# Interface edits in a minibinder against ribosomal RNA small subunit methyltransferase J

The target is ribosomal RNA small subunit methyltransferase J from Succinatimonas, possibly a single domain of it. The site combines a largely nonpolar patch of strand and loop residues with a neighboring helix and polar, partly charged loops.

Target sequence: MLTVKRYPDSHIVLSDDLEKQLEEIKNFQVTENVTLHIADKVFLSLDSEPKLKPLCFDFLSDKLIYRINHGGKHKENVAKAVTSGLNHPIVFDATAGMGRDSFILQCSGCHVCMFERNPLIWLLLSDALNRAQNSSYLKSLPNGIPALMPCGEARNYKGEIIPDVIYYDPMFPERKKSALVKKEMRIFKALIGADEDIESTLLALINMARHKVILKRPQTAAPIVFQGIKPIGSVEGGACRFDIYMH

Starting binder: MIVAEIFRKGDLIYWLHVFKEPDGYLVYLYIIPSDNSRNELERKLTFKFKTKEELKEFLKAIKEFKKE

Modelled complex:
Amino acid sequence: MLTVKRYPDSHIVLSDDLEKQLEEIKNFQVTENVTLHIADKVFLSLDSEPKLKPLCFDFLSDKLIYRINHGGKHKENVAKAVTSGLNHPIVFDATAGMGRDSFILQCSGCHVCMFERNPLIWLLLSDALNRAQNSSYLKSLPNGIPALMPCGEARNYKGEIIPDVIYYDPMFPERKKSALVKKEMRIFKALIGADEDIESTLLALINMARHKVILKRPQTAAPIVFQGIKPIGSVEGGACRFDIYMH
Amino acid sequence: MIVAEIFRKGDLIYWLHVFKEPDGYLVYLYIIPSDNSRNELERKLTFKFKTKEELKEFLKAIKEFKKE
Repeated sequence: MLTVKRYPDSHIVLSDDLEKQLEEIKNFQVTENVTLHIADKVFLSLDSEPKLKPLCFDFLSDKLIYRINHGGKHKENVAKAVTSGLNHPIVFDATAGMGRDSFILQCSGCHVCMFERNPLIWLLLSDALNRAQNSSYLKSLPNGIPALMPCGEARNYKGEIIPDVIYYDPMFPERKKSALVKKEMRIFKALIGADEDIESTLLALINMARHKVILKRPQTAAPIVFQGIKPIGSVEGGACRFDIYMH
Repeated sequence: MIVAEIFRKGDLIYWLHVFKEPDGYLVYLYIIPSDNSRNELERKLTFKFKTKEELKEFLKAIKEFKKE
């Protein structure tokens, strides 16, 4: 069940469409009760674990700035996979989530459009981007910050832009936890149901992209193969692998 | 809340970013070539509006420009 708490001094106003989507998802979390806090910023808490640090996205953090300063096209495997053979590609991030990979890609020379189908995650992302627009560091990036598209799935995009590359990192059922990531994964897990449409989504994305779809996988996971479609190659990087699909 | 609108017109792609500020609205318009070999940012325009009505008039003008 979703509870929405609006603080009286908040200047955040939700669109009518987003208000309707939030009303519709109140039954989405049948196993976990979450509270959406609309304060000076947007954050989520678990009702069952009130002492757990709330989930709030932040693009002004030292961790993101560090990764931007020390990453890049040749140092980040996601950027290597997406940008290989291309110059400043237009990229759809089909699974924006916290936006970390989108920022890495943007700072690596891509023009990124972020898609997020979960309206709670989308709202956290939208609020974080809105707060980050005052950052002189992020405004100084050559391509600016990643664009956030209306809440929805990338496969349903009806505009006229053809992405050069689509990046796809669906939430697989299995999750490996670490002490540092556990808190963020706990609340994310409460928001994310099973993704049962990965193959149909991947097919749709392959048909949409001009050049390729990059699918993020655990390093040891079997490639996704279906209907005669298989990856033509991959970029390996530690715990993760980036499988490359072409049409 | 930030929402982007992106469209093609001729050989250019227009990226519109809308931000809400405490006392108004901030809009960035990024213009890039549609050619993958030249996808560097060509121009960045900044617009500020004090009211939602002013923003709506601007977005309406963008929609008309897009349709041409």

The 68-residue binder meets this site mainly through three strands. Edits always refer to the binder, and residues numbered above 68 belong to the target. All structures and outcomes described here are computed predictions, and none has been measured. Each variant is built on and compared with the reference, the best design so far.

## K20H

K20, in the second strand, hydrogen-bonds through its backbone to target N130. Histidine here is computed to be about neutral, and the reference stands. The bond persists, as is reasonable for an interaction that does not use the side chain.

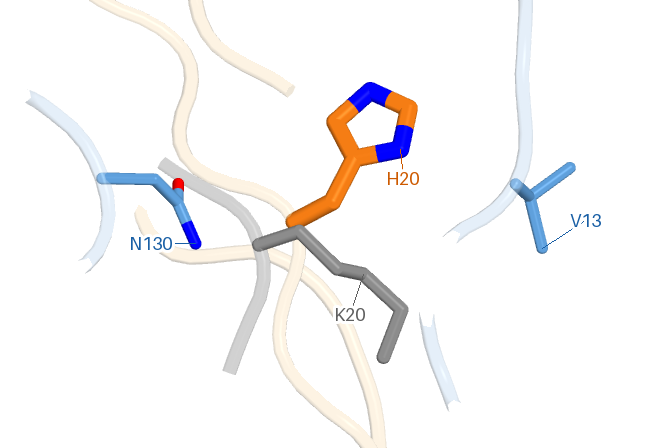
K20H near target V13 and N130, with the old side chain in gray, the new one in orange and target residues in blue. Here and below, any dashes link polar atoms that lie close in one sampled model; the discussion ignores those that don't recur across predictions.

## I2Q + I6W + W15N + E40Q

In the first strand, I2 contacts target S126 and L129, and I6 contacts C113, M149 and I161. Second-strand W15 covers H111, V112, C113 and A147, while loop residue E40 grazes H88. The variant is expected to bind about as well as the reference and is not retained.

Q2 keeps a backbone bond to S126, Q40 rests against H88, and N15 only brushes A147. W6 spreads across I90, H111, C113, A147 and I161, suggesting that one tryptophan takes over much of the surface the other vacates.

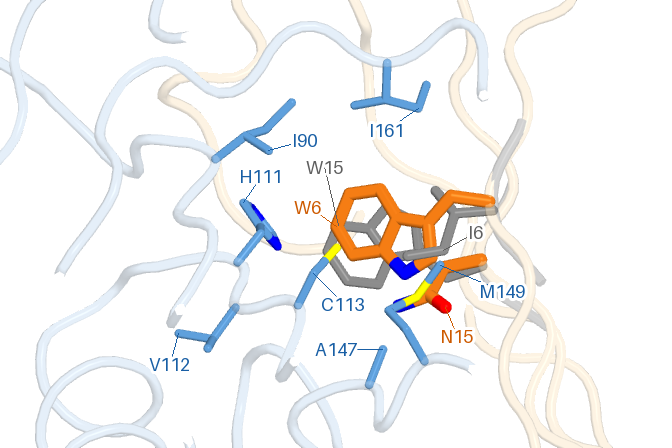
I6W + W15N with target I90, H111, C113, A147, M149 and I161.

## F19E

The ring of F19, in the second strand, lies against target N130, Q133 and I145. The glutamate variant is expected to be a much weaker binder and is discarded. No reliable bound arrangement emerges. A plausible cause is that a carboxylate is costly to bury and cannot replace the ring's broad nonpolar face.

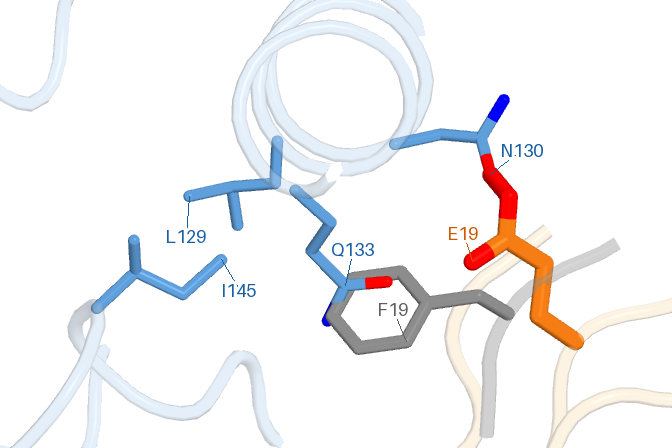
F19E with target L129, N130, Q133 and I145.

## I6W

I6, which touches target C113, M149 and I161, now becomes tryptophan with W15 still present. This edit is computed to be strongly unfavorable, so isoleucine stays. The binder cannot be placed with confidence. Since W6 is tolerated in the combination containing W15N, two tryptophans may be competing for one patch, although the other edits in that combination could also matter.

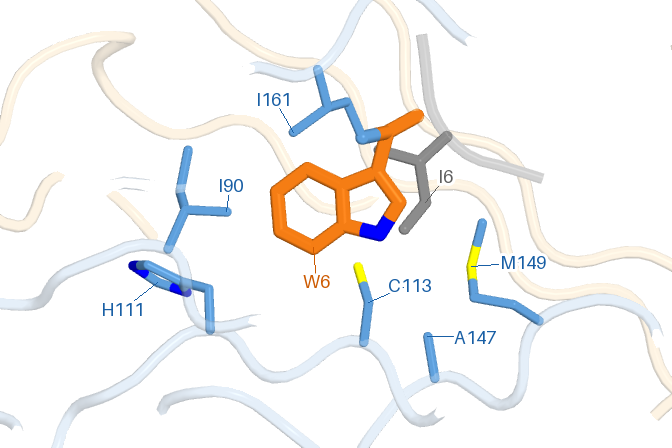
I6W with target I90, H111, C113, A147, M149 and I161.

## N36S

N36, in the loop after the third strand, makes only glancing contact with target N87 and D164. Serine is computed to be favorable, and this variant becomes the reference. S36 hydrogen-bonds to D164, the backbone of binder S34 bonds to R210, and binder I32 reaches I90. The short hydroxyl side chain probably lets the loop settle against the target.

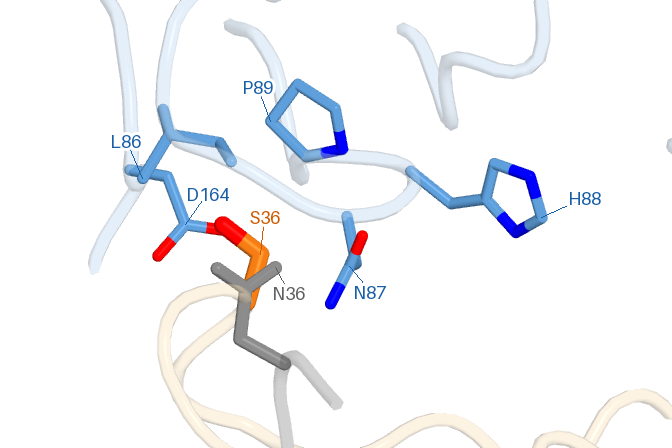
N36S with target L86, N87, H88, P89 and D164.

## N39R

In the current reference, loop residue N39 only brushes target N87. With arginine, the design is expected to be a stronger binder, and the edit is carried forward.

R39 lies along N87, H88 and I90, hydrogen-bonds to the H88 backbone and forms a salt bridge with D164. Binder S36 switches its bond from D164 to H211. Arginine seems suited here because it offers both a long stem for packing and a positive tip for the aspartate.

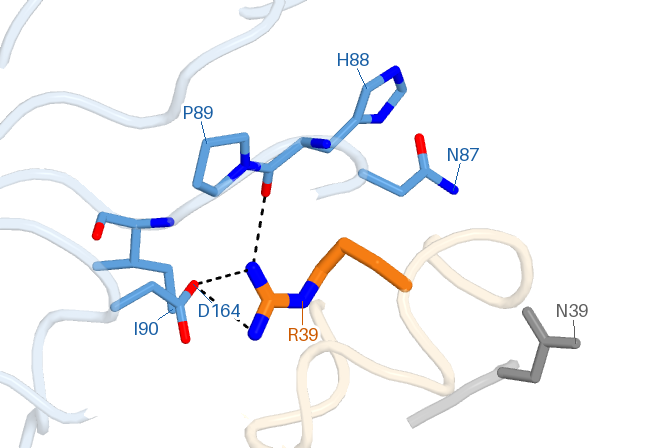
N39R with target N87, H88, I90 and D164, the old binder superimposed on the new pose.

## L41V

Loop residue L41 has no persistent contact with the target. Shortening it to valine is computed to be unfavorable, and leucine is kept. V41 touches target N143, but the binder shifts, separating its V3 from A147, H17 from G144 and F19 from K139. Branching close to the backbone may reshape the loop at a cost that new contacts do not repay.

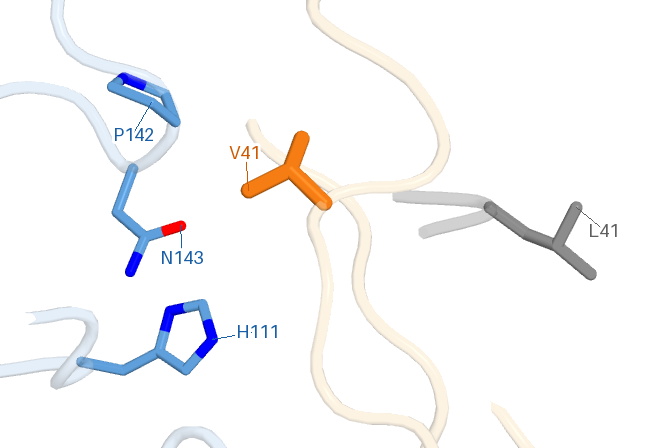
L41V with target H111, P142 and N143, the old binder superimposed on the new pose.

## H17K

H17, in the second strand, rests against target G144. A weaker binder is expected from the lysine edit, which is dropped. K17 hydrogen-bonds to the backbones of N143 and I145, but the G144 contact goes, as does that between binder V3 and A147. The new bonds may not compensate for immobilizing and partly desolvating a flexible, charged side chain.

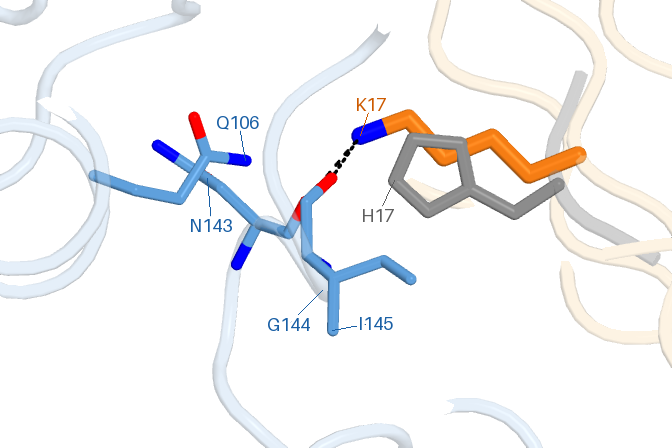
H17K with target Q106, N143, G144 and I145.

## E21L

Loop residue E21 forms a salt bridge with target K139. Leucine is computed to be unfavorable and is not adopted. L21 still touches K139 but cannot pair with its charge, which is the likely cost.

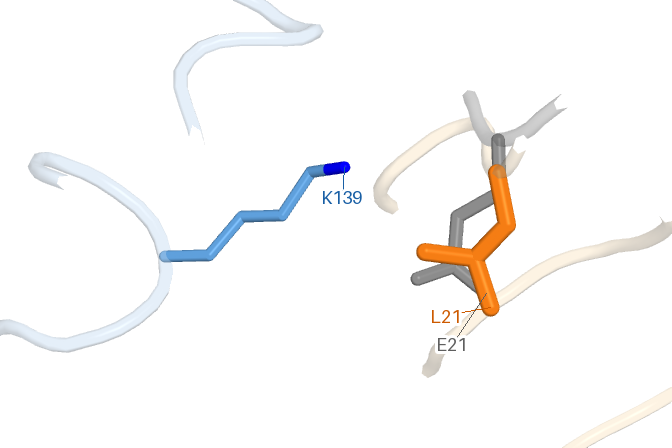
E21L with target K139.

## E40P

E40 sits in the loop beside R39 and grazes target N87. The proline variant is expected to be a far weaker binder, leaving the reference unchanged. P40 lightly touches N87 and H88, while binder V3, H17 and Y30 lose contacts. The local contacts explain little, but proline's restricted backbone may distort the loop.

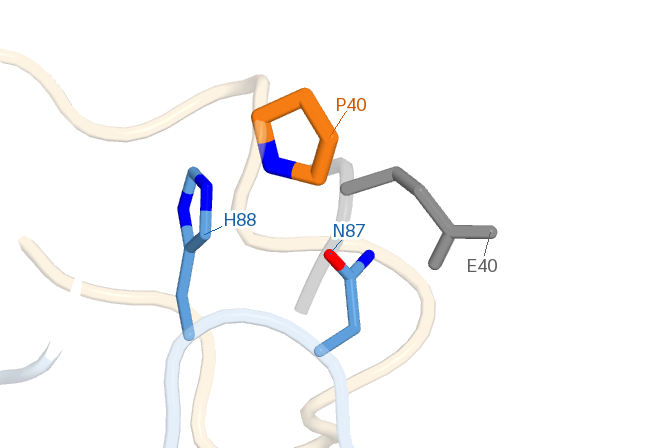
E40P with target N87 and H88.

## R39A

R39 contacts target N87, H88 and I90 and pairs with D164. Truncation to alanine is computed to be highly unfavorable, so arginine remains. A39 still meets N87 and H88 but loses the salt bridge, the bond to the H88 backbone and the I90 contact. Together with N39R, this suggests that reach and positive charge matter here.

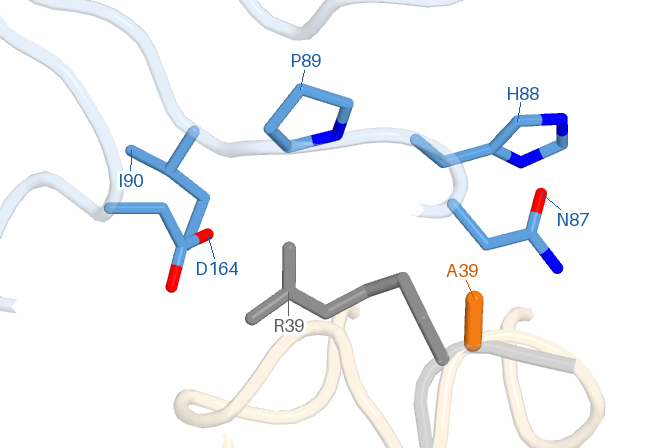
R39A with target N87, H88, I90 and D164.

## I13Y

I13, in the second strand, touches target I161. Predicted binding is essentially unchanged with tyrosine, and the edit is not kept. Y13 retains I161, reaches I90 and hydrogen-bonds to the I162 backbone. The contacts do not explain why these additions bring no benefit.

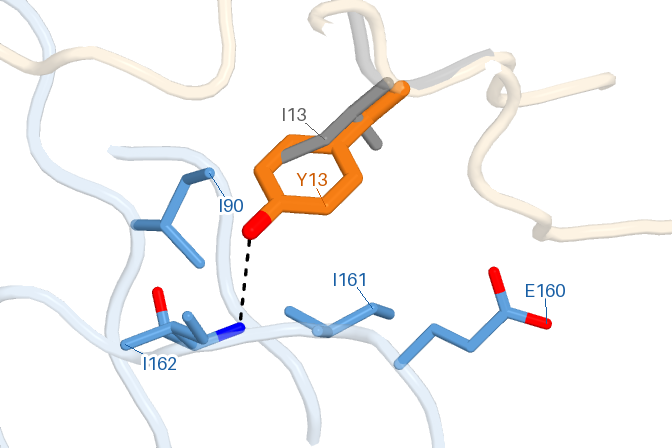
I13Y with target I90, E160, I161 and I162.

## V3A + R8Q + S36E + R38D

In the first strand, V3 contacts target A147, and R8 skims E160, I161 and I162. In the loop, S36 bonds to H211, whereas R38 has no lasting target partner. The combination is expected to be a stronger binder and becomes the reference.

The backbone of Q8 bonds to E160. E36 keeps the H211 bond and forms a salt bridge with R210, despite lying near the like-charged D164. Neither A3 nor D38 holds a steady contact. The binder shifts, with its M1 gaining backbone bonds to S126 and its E21 losing the K139 salt bridge. The new charge pair and the reseating may both help, but this variant cannot apportion credit.

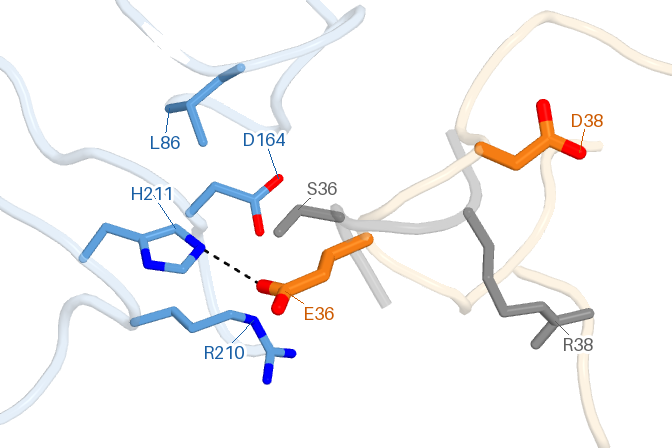
S36E + R38D with target L86, D164, R210 and H211.

## W15I

W15 now spans target I90, H111, V112, C113 and A147. Isoleucine is computed to be favorable and is carried forward. I15 touches only H111, while binder I6 and I13 both gain contact with I90, and I6 leaves M149. A compact, strand-favoring side chain may let its neighbors close around I90, outweighing the coverage lost with the ring.

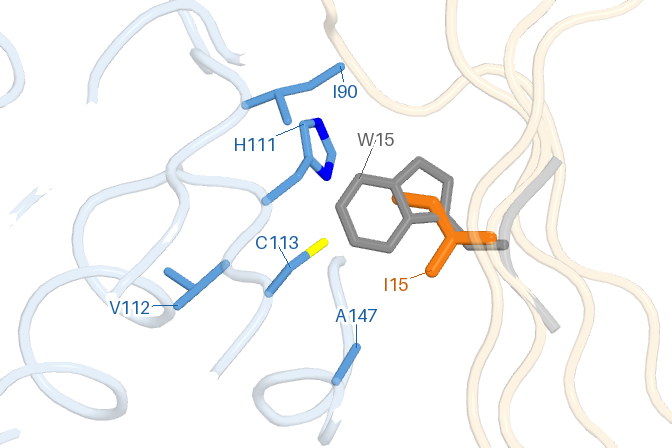
W15I with target I90, H111, V112, C113 and A147.

## Q8R

Q8, whose backbone bonds to target E160, reverts to arginine. The result is expected to be a much weaker binder, and glutamine stays. R8 lies against E160 and bonds to its backbone without forming a salt bridge. The binder shifts, and its M1 loses hold of S126 and L129. Glutamine therefore matters in this background, perhaps by permitting a pose that anchors the N-terminus.

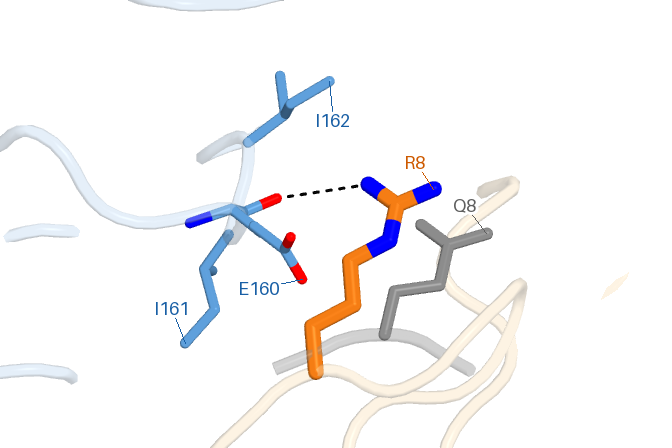
Q8R with target E160, I161 and I162.

## Best design and target preferences

The best design carries V3A + R8Q + W15I + N36E + R38D + N39R. It is expected to be a much stronger binder than the starting design, and its interface is predicted with confidence.

Final binder: MIAAEIFQKGDLIYILHVFKEPDGYLVYLYIIPSDESDRELERKLTFKFKTKEELKEFLKAIKEFKKE

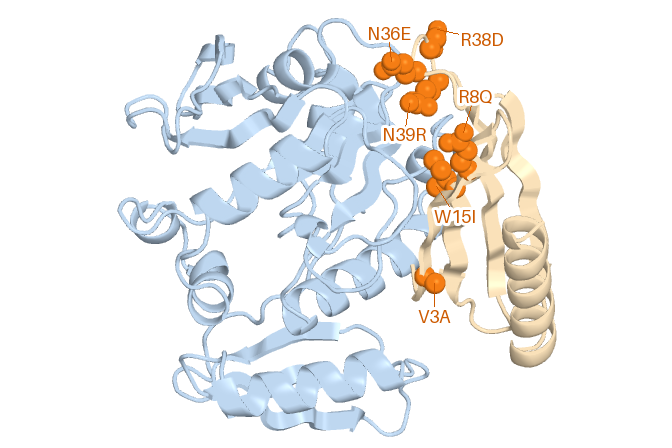
The final complex, with the target in pale blue, the binder in pale orange and side chains that differ from the start as orange spheres.

The predictions favor compact nonpolar side chains at binder positions 6, 13, 15 and 32 over target I90, H111, C113 and I161, with tyrosine tolerated at 13. Toward the helix, they favor phenylalanine at 19 against N130, Q133 and I145, supported by backbone bonds from M1 and K20. Glutamine is preferred at 8, beside E160. In the loop, arginine at 39 pairs with D164, and position 36 suits a polar residue that can bond to D164, R210 or H211.

The predictions disfavor glutamate at 19, tryptophan at both 6 and 15, alanine at 39, proline at 40 and a return to arginine at 8. Smaller penalties accompany lysine at 17, leucine at 21 and valine at 41. Overall, they favor side chains that let the strands and loop sit against the target together over those that merely add local contacts.